# A helical minibinder against a Thermoprotei ferredoxin

The binder covered a largely nonpolar surface on a ferredoxin from Thermoprotei, made up of a short helix, the neighbouring loops and the edge of a strand. The target sequence may represent just one domain of the protein.

Target: MAEGKDLSQFQRVVIDQDLCISCGACVAVCPWQALELDENAKARLIWEKCYDDFSCVAACPVKCIYKVSEAPEDAKKKPNWYRLGRQLSPDEQKILQSWKAKYGIQVDPLPPS

Starting binder, 70 residues: SPLSLDERERRIKAAIIEDAAEQAEILERLRREGSEESRRKYEEYKRIHIEESKVLRAALAEVRRAKAAQ

Backbone model:
Amino acid sequence: MAEGKDLSQFQRVVIDQDLCISCGACVAVCPWQALELDENAKARLIWEKCYDDFSCVAACPVKCIYKVSEAPEDAKKKPNWYRLGRQLSPDEQKILQSWKAKYGIQVDPLPPS
Amino acid sequence: SPLSLDERERRIKAAIIEDAAEQAEILERLRREGSEESRRKYEEYKRIHIEESKVLRAALAEVRRAKAAQ
Repeated sequence: MAEGKDLSQFQRVVIDQDLCISCGACVAVCPWQALELDENAKARLIWEKCYDDFSCVAACPVKCIYKVSEAPEDAKKKPNWYRLGRQLSPDEQKILQSWKAKYGIQVDPLPPS
Repeated sequence: SPLSLDERERRIKAAIIEDAAEQAEILERLRREGSEESRRKYEEYKRIHIEESKVLRAALAEVRRAKAAQ
């Protein structure tokens, strides 16, 4: 049977798209498929799919992906590095807002595609 | 001989990671050189790399879809 994960327990990653070379290594290594290449071939996080595996951090050959707690403030402020993969419930929206507050993330995720 | 879907996925992932490391080294070397010619080569090579990597990424997506359908 399917079971939900507690979205509140994951710090996730920040991606500095300016440094990204569009290699797709992060997409390939994530067992949760929480990463994609966006319309500009830049890595982007699908927020609710990330479960803190962090293989993407290790696999990035240019080191443009960071655990959120270790991410440069400059990278956090840039737009477009994360989106939602689906509409979030009201409770999940509260988790997202708490996560943003906890880690100093002021930019909103892009909507589901 | 036919490989399992799991083995195909592992091999495609390894190829993507290896290609990424090789391309990153080349692009970084061109970036460090800094001449006008190296900057033009950097942008051309990056564009070509993006297009070439699509083949491996499409192959990975196809294997993952097949695994999900089992």

Two binder helices formed the interface. Each step mutated the best design so far, called the parent. All structures and binding changes came from computational prediction, and none was measured.

## 1. Ala20 to Asn, Arg57 to Leu

Predicted binding went down with Ala20 to Asn and Arg57 to Leu. In the parent, Ala20 on the first helix lay against target Cys23, and Arg57 on the second against target Leu37. The variant could not be placed reliably, so neither mutation could be singled out.

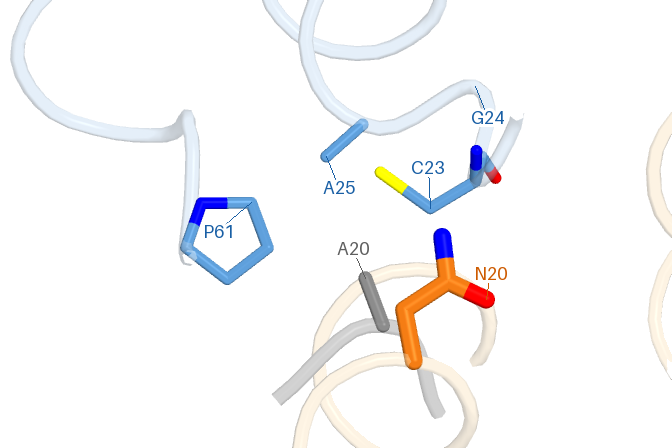
Ala20 to Asn, overlaid on the parent's pose near target Cys23 and Pro61, with the old side chain gray, the new one orange and target residues blue. These views use one predicted model apiece and draw its polar contacts as dashes; only those that persist from model to model count as bonds in the text.

## 2. Ile17 to Leu, Ala20 to Phe

Ile17 to Leu with Ala20 to Phe was predicted to disfavor binding. Ile17 had rested on target Val29, and Ala20 on target Cys23. No dependable pose emerged. A phenyl ring may have been too large for the space a methyl group had filled, though the leucine could also have contributed.

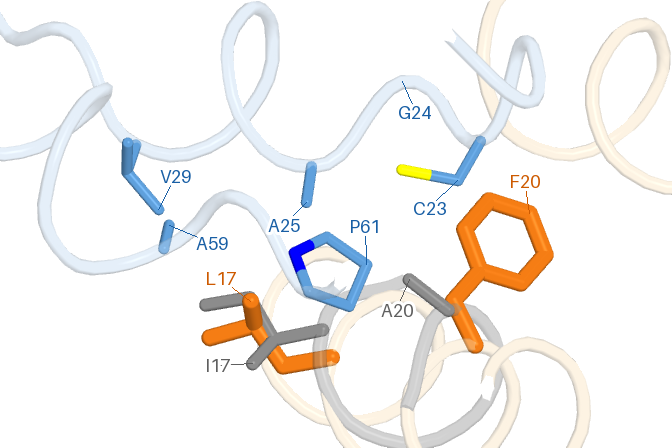
Ile17 to Leu and Ala20 to Phe, overlaid on the parent's pose near target Cys23, Val29 and Pro61.

## 3. Arg64 to Met

After Arg64 to Met, modelled binding held steady and the parent was retained. Arg64, on the second helix, had hydrogen-bonded to the backbone of target Val27 and Ala28, whereas methionine found no lasting partner. The binder shifted, giving up contacts with target Cys23 and Ile21. New packing on target Ala25, Ala28 and Pro61 may have compensated, as may the separation of binder Lys46 from the like-charged target Lys42.

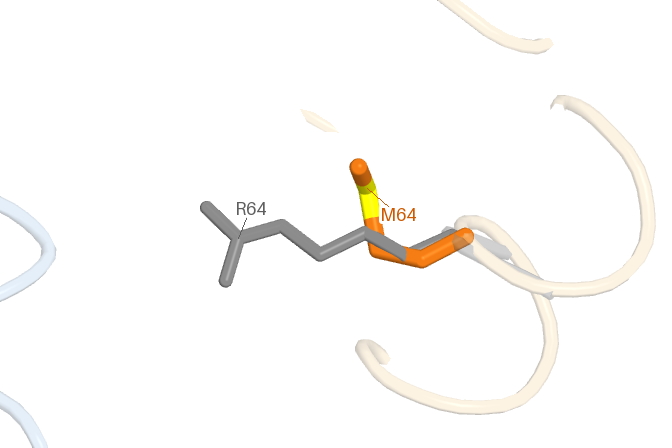
Arg64 to Met, with the parent overlaid on the new pose and no target residue close enough to draw.

## 4. Lys13 to Gln, Ile17 to Lys

Lys13 to Gln with Ile17 to Lys seemed to hurt predicted binding. These first-helix positions had touched target Ala28 and Val29, respectively. The variant's pose was uncertain, but putting a charge against valine was a plausible cost.

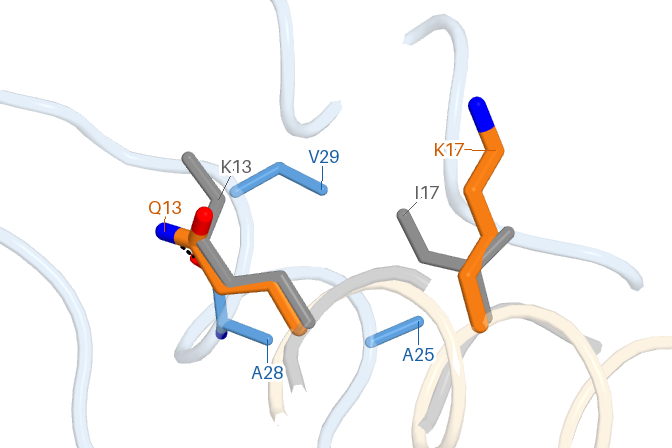
Lys13 to Gln and Ile17 to Lys beside target Ala25, Ala28 and Val29.

## 5. Lys13 to Ala

With Lys13 to Ala, the computed association improved greatly, and this variant became the parent. Both side chains packed against target Ala28, so the contacts alone did not explain the gain. Alanine favors helices, and it may have offered the same nonpolar contact without a long, flexible, charged chain to accommodate.

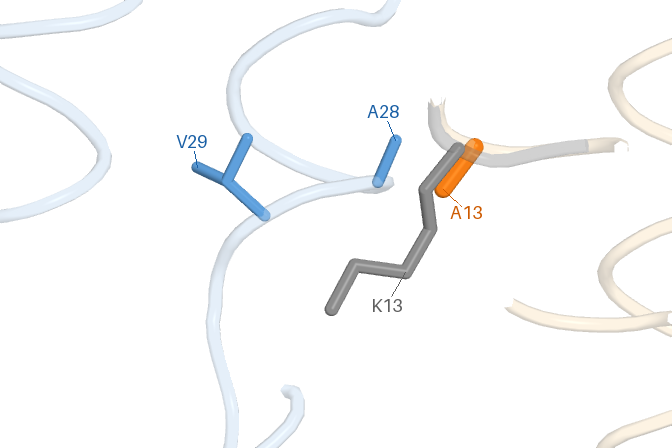
Lys13 to Ala beside target Ala28 and Val29.

## 6. Ser53 to Asp

Predicted binding fell sharply with Ser53 to Asp. The serine, on the second helix, had only grazed target Ser22, and the variant had no reliable pose. A short carboxylate may have been poorly solvated so near the target loop.

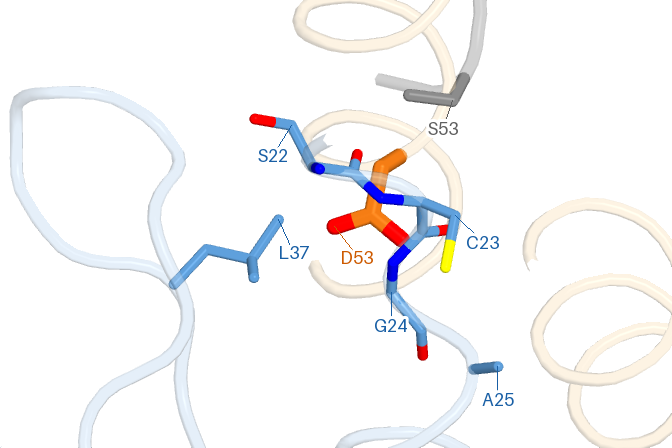
Ser53 to Asp, overlaid on the parent's pose near target Ser22, Cys23 and Leu37.

## 7. Ala20 to Leu, Arg64 to Gln

Ala20 to Leu with Arg64 to Gln strongly disfavored modelled binding. In the parent, Ala20 met target Cys23, while Arg64 made its backbone hydrogen bonds and leaned on target Gln33. The variant could not be placed with confidence. Crowding at position 20 would fit steps 1 and 2, but glutamine's shorter reach could also have mattered.

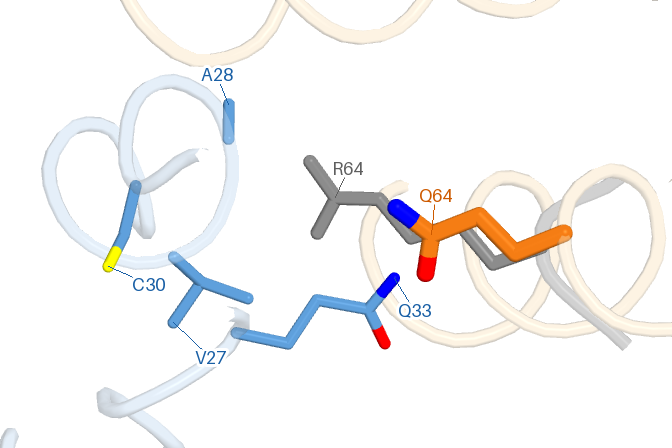
Arg64 to Gln, overlaid on the parent's pose near target Val27, Ala28 and Gln33.

## 8. Ser53 to Val, Arg64 to Glu

After Ser53 to Val and Arg64 to Glu, computed binding deteriorated markedly against the parent. No trustworthy pose remained. Glutamate could not replace arginine as a hydrogen-bond donor to the target backbone, and branched valine, near target Ser22, was a poor helix former. Either could have been responsible.

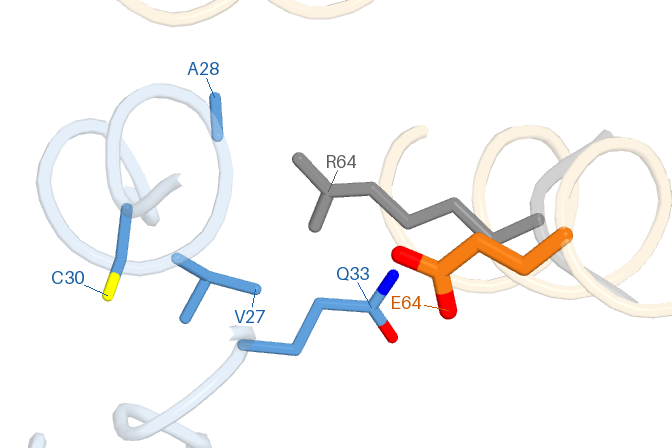
Arg64 to Glu, overlaid on the parent's pose near target Val27, Ala28 and Gln33.

## 9. Ala24 to Ser

Ala24 to Ser appeared to hurt predicted binding. This first-helix position still touched target Pro61, but the packing around it changed. Binder Ala13 left target Ala28 and binder Leu27 left target Ile21, while binder Ile16, Ala20 and His49 picked up contacts. A hydroxyl probably suited the nonpolar proline ring less well than a plain methyl.

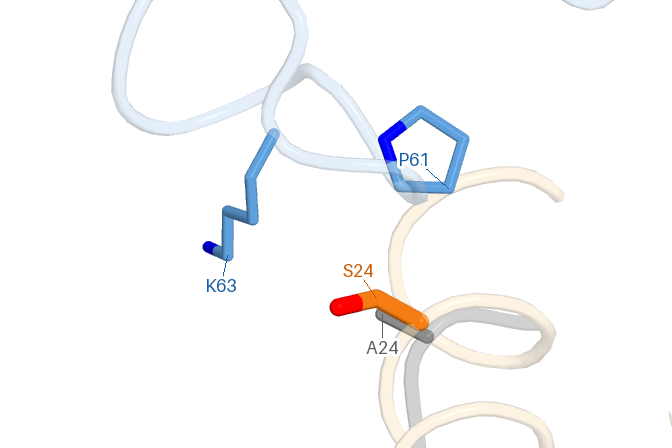
Ala24 to Ser near target Pro61 and Lys63, with the parent overlaid on the new pose.

## 10. Ala13 to Gly, Arg57 to His

With Ala13 to Gly and Arg57 to His, the modelled association seemed to hold, and the parent stayed. Glycine barely reached target Ala28. Histidine kept the contact with target Leu37, touched target Gly24 and hydrogen-bonded to the backbone of target Cys23. A loss and a gain may have cancelled, or both mutations may have mattered little.

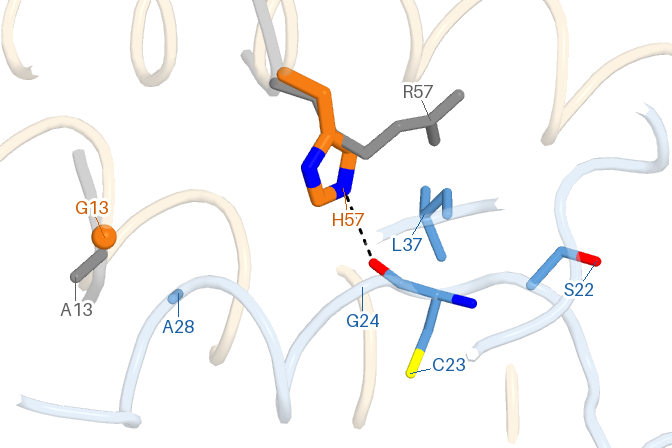
Ala13 to Gly and Arg57 to His beside target Cys23, Gly24, Ala28 and Leu37.

## 11. Gln23 to Tyr, Glu25 to Ala

Predicted binding rose greatly with Gln23 to Tyr and Glu25 to Ala, and both were carried forward. On the first helix, Gln23 had simply packed on target Ile21. Tyrosine covered target Ile21 and Cys23 and hydrogen-bonded to the backbone of that isoleucine, a good use of a nonpolar ring with a polar tip. Binder position 25 had no steady contact before or after. Tyrosine was thus the likelier contributor, although it was not tested alone.

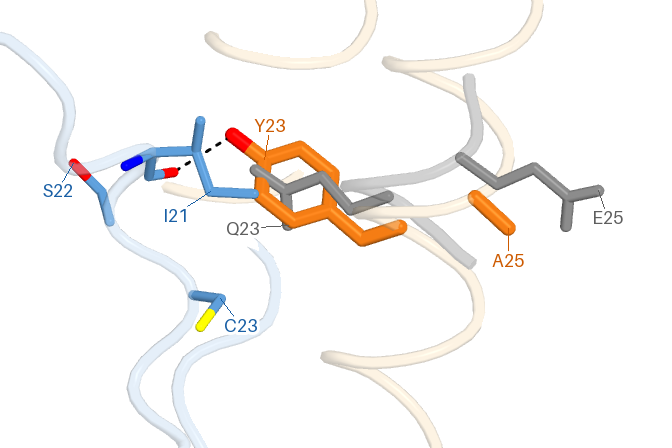
Gln23 to Tyr and Glu25 to Ala, shown with target Ile21, Ser22 and Cys23.

## 12. Leu27 to Trp, Arg57 to Tyr

Leu27 to Trp with Arg57 to Tyr was predicted to disfavor binding strongly. Tryptophan kept leucine's contact with target Ile21 and added target Val62. Tyrosine made the contacts histidine had made in step 10, and binder His49 gained a hydrogen bond to the backbone of target Ser22. However, binder Leu60 lost target Ala28. The large rings may have disturbed the seating of the second helix, but the contacts did not account for so large a drop.

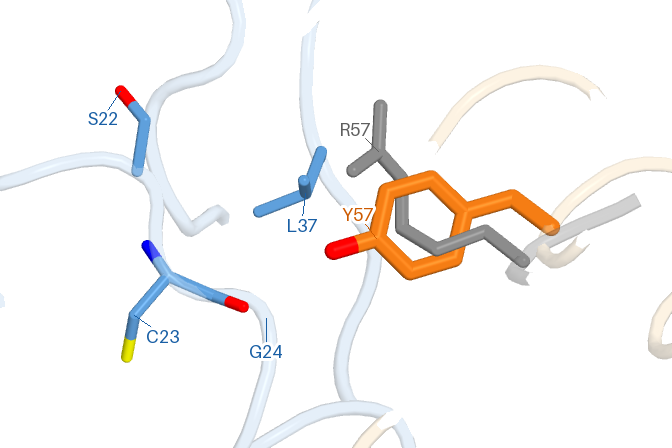
Arg57 to Tyr beside target Ser22, Cys23, Gly24 and Leu37.

## 13. Ala21 to Asn, Ser53 to Lys

After Ala21 to Asn and Ser53 to Lys, computed binding improved over the parent, and both mutations were kept. Neither old residue had a steady target contact in this parent. Asn21 just brushed target Pro61 and Lys53 held no partner, leaving the gain unexplained.

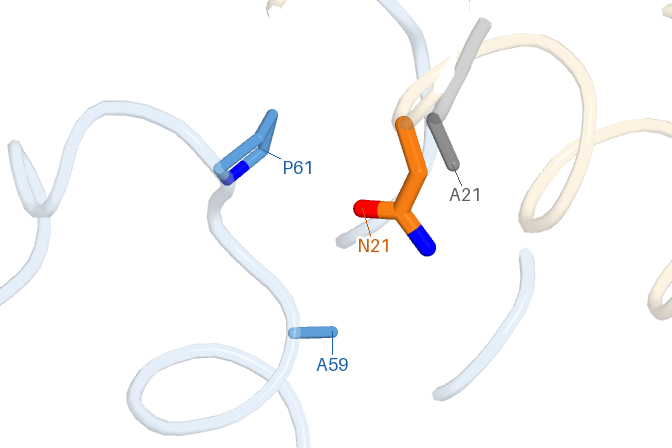
Ala21 to Asn near target Ala59 and Pro61.

## 14. Ile50 to Met

Ile50 to Met seemed to weaken predicted binding. Isoleucine, on the second helix, had packed against target Ser22, while methionine only skimmed target Ala41. The compact, branched side chain probably fitted this loop better than a flexible one.

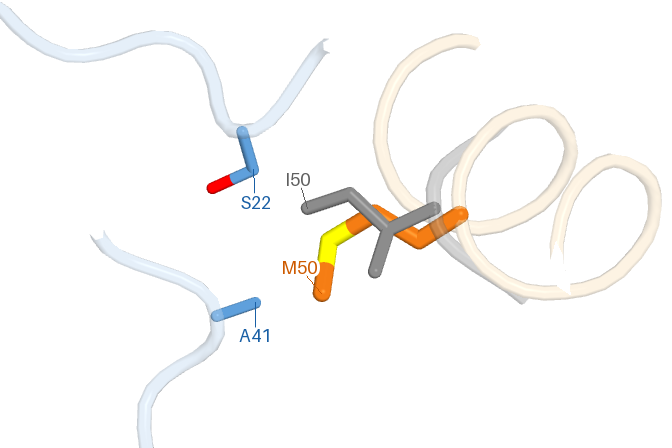
Ile50 to Met beside target Ser22 and Ala41.

## 15. Leu60 to Met, Arg64 to His

With Leu60 to Met and Arg64 to His, the modelled association deteriorated sharply. Methionine hardly touched target Ala28, where leucine had packed. Histidine lacked arginine's backbone hydrogen bonds and lay on target Val29 and Pro31 instead. The binder shifted, and its Ala13, Ile16 and Ile17 lost contacts with target Gly24 or Ala28. Together the mutations apparently loosened the hold of both helices around target Ala28.

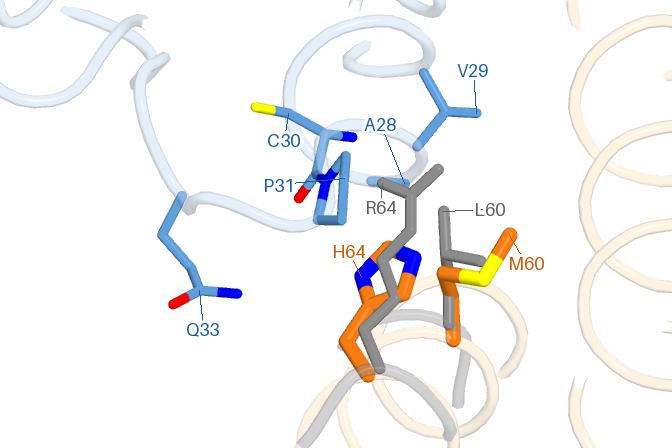
Leu60 to Met and Arg64 to His near target Ala28, Val29 and Pro31, with the parent overlaid on the new pose.

## 16. Ala13 to Asn, Lys46 to Val

Predicted binding dropped steeply with Ala13 to Asn and Lys46 to Val. Ala13 had sat on target Ala28, while Lys46, on the second helix, had only grazed target Ile21. The variant had no dependable pose. A larger polar group at position 13 would be a cost consistent with step 5, though valine may have shared the blame.

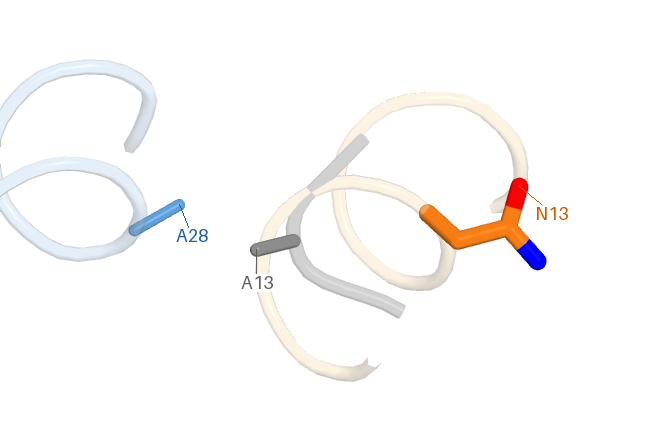
Ala13 to Asn beside target Ala28.

## What this target wanted from a binder

The best design came from step 13, with a confidently modelled interface and far better predicted binding than the start. It carried Lys13 to Ala, Ala21 to Asn, Gln23 to Tyr, Glu25 to Ala and Ser53 to Lys.

Final binder: SPLSLDERERRIAAAIIEDANEYAAILERLRREGSEESRRKYEEYKRIHIEEKKVLRAALAEVRRAKAAQ

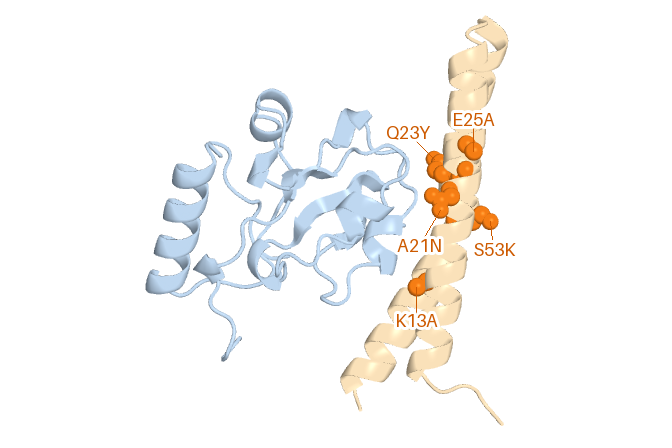
The final complex, with the target pale blue, the binder pale orange and side chains that differ from the start as orange spheres.

The predictions favored small residues along the first helix: alanine at binder positions 13, 20 and 24, facing target Ala28, Cys23 and Pro61. Binder Ile16, Ile17 and Leu60 supplied aliphatic packing around target Ala28. At the target's Ile21 to Cys23 loop, the favored arrangement was binder Tyr23, with its ring and backbone hydrogen bond, alongside binder Leu27 and Ile50.

On the second helix, the best design kept Arg57 against target Leu37 and Arg64 bonded to the backbone of target Val27 and Ala28. Histidine at 57 and methionine at 64 were each tolerated in one setting.

The clearest things to avoid, in the predictions, were lysine at binder position 13, serine at 24, methionine at 50 and aspartate at 53. Larger residues at 20, a charge at 17, big rings at 27 and 57 together, and Gln, Glu or His at 64 also fared poorly, though each was seen only in a double mutant.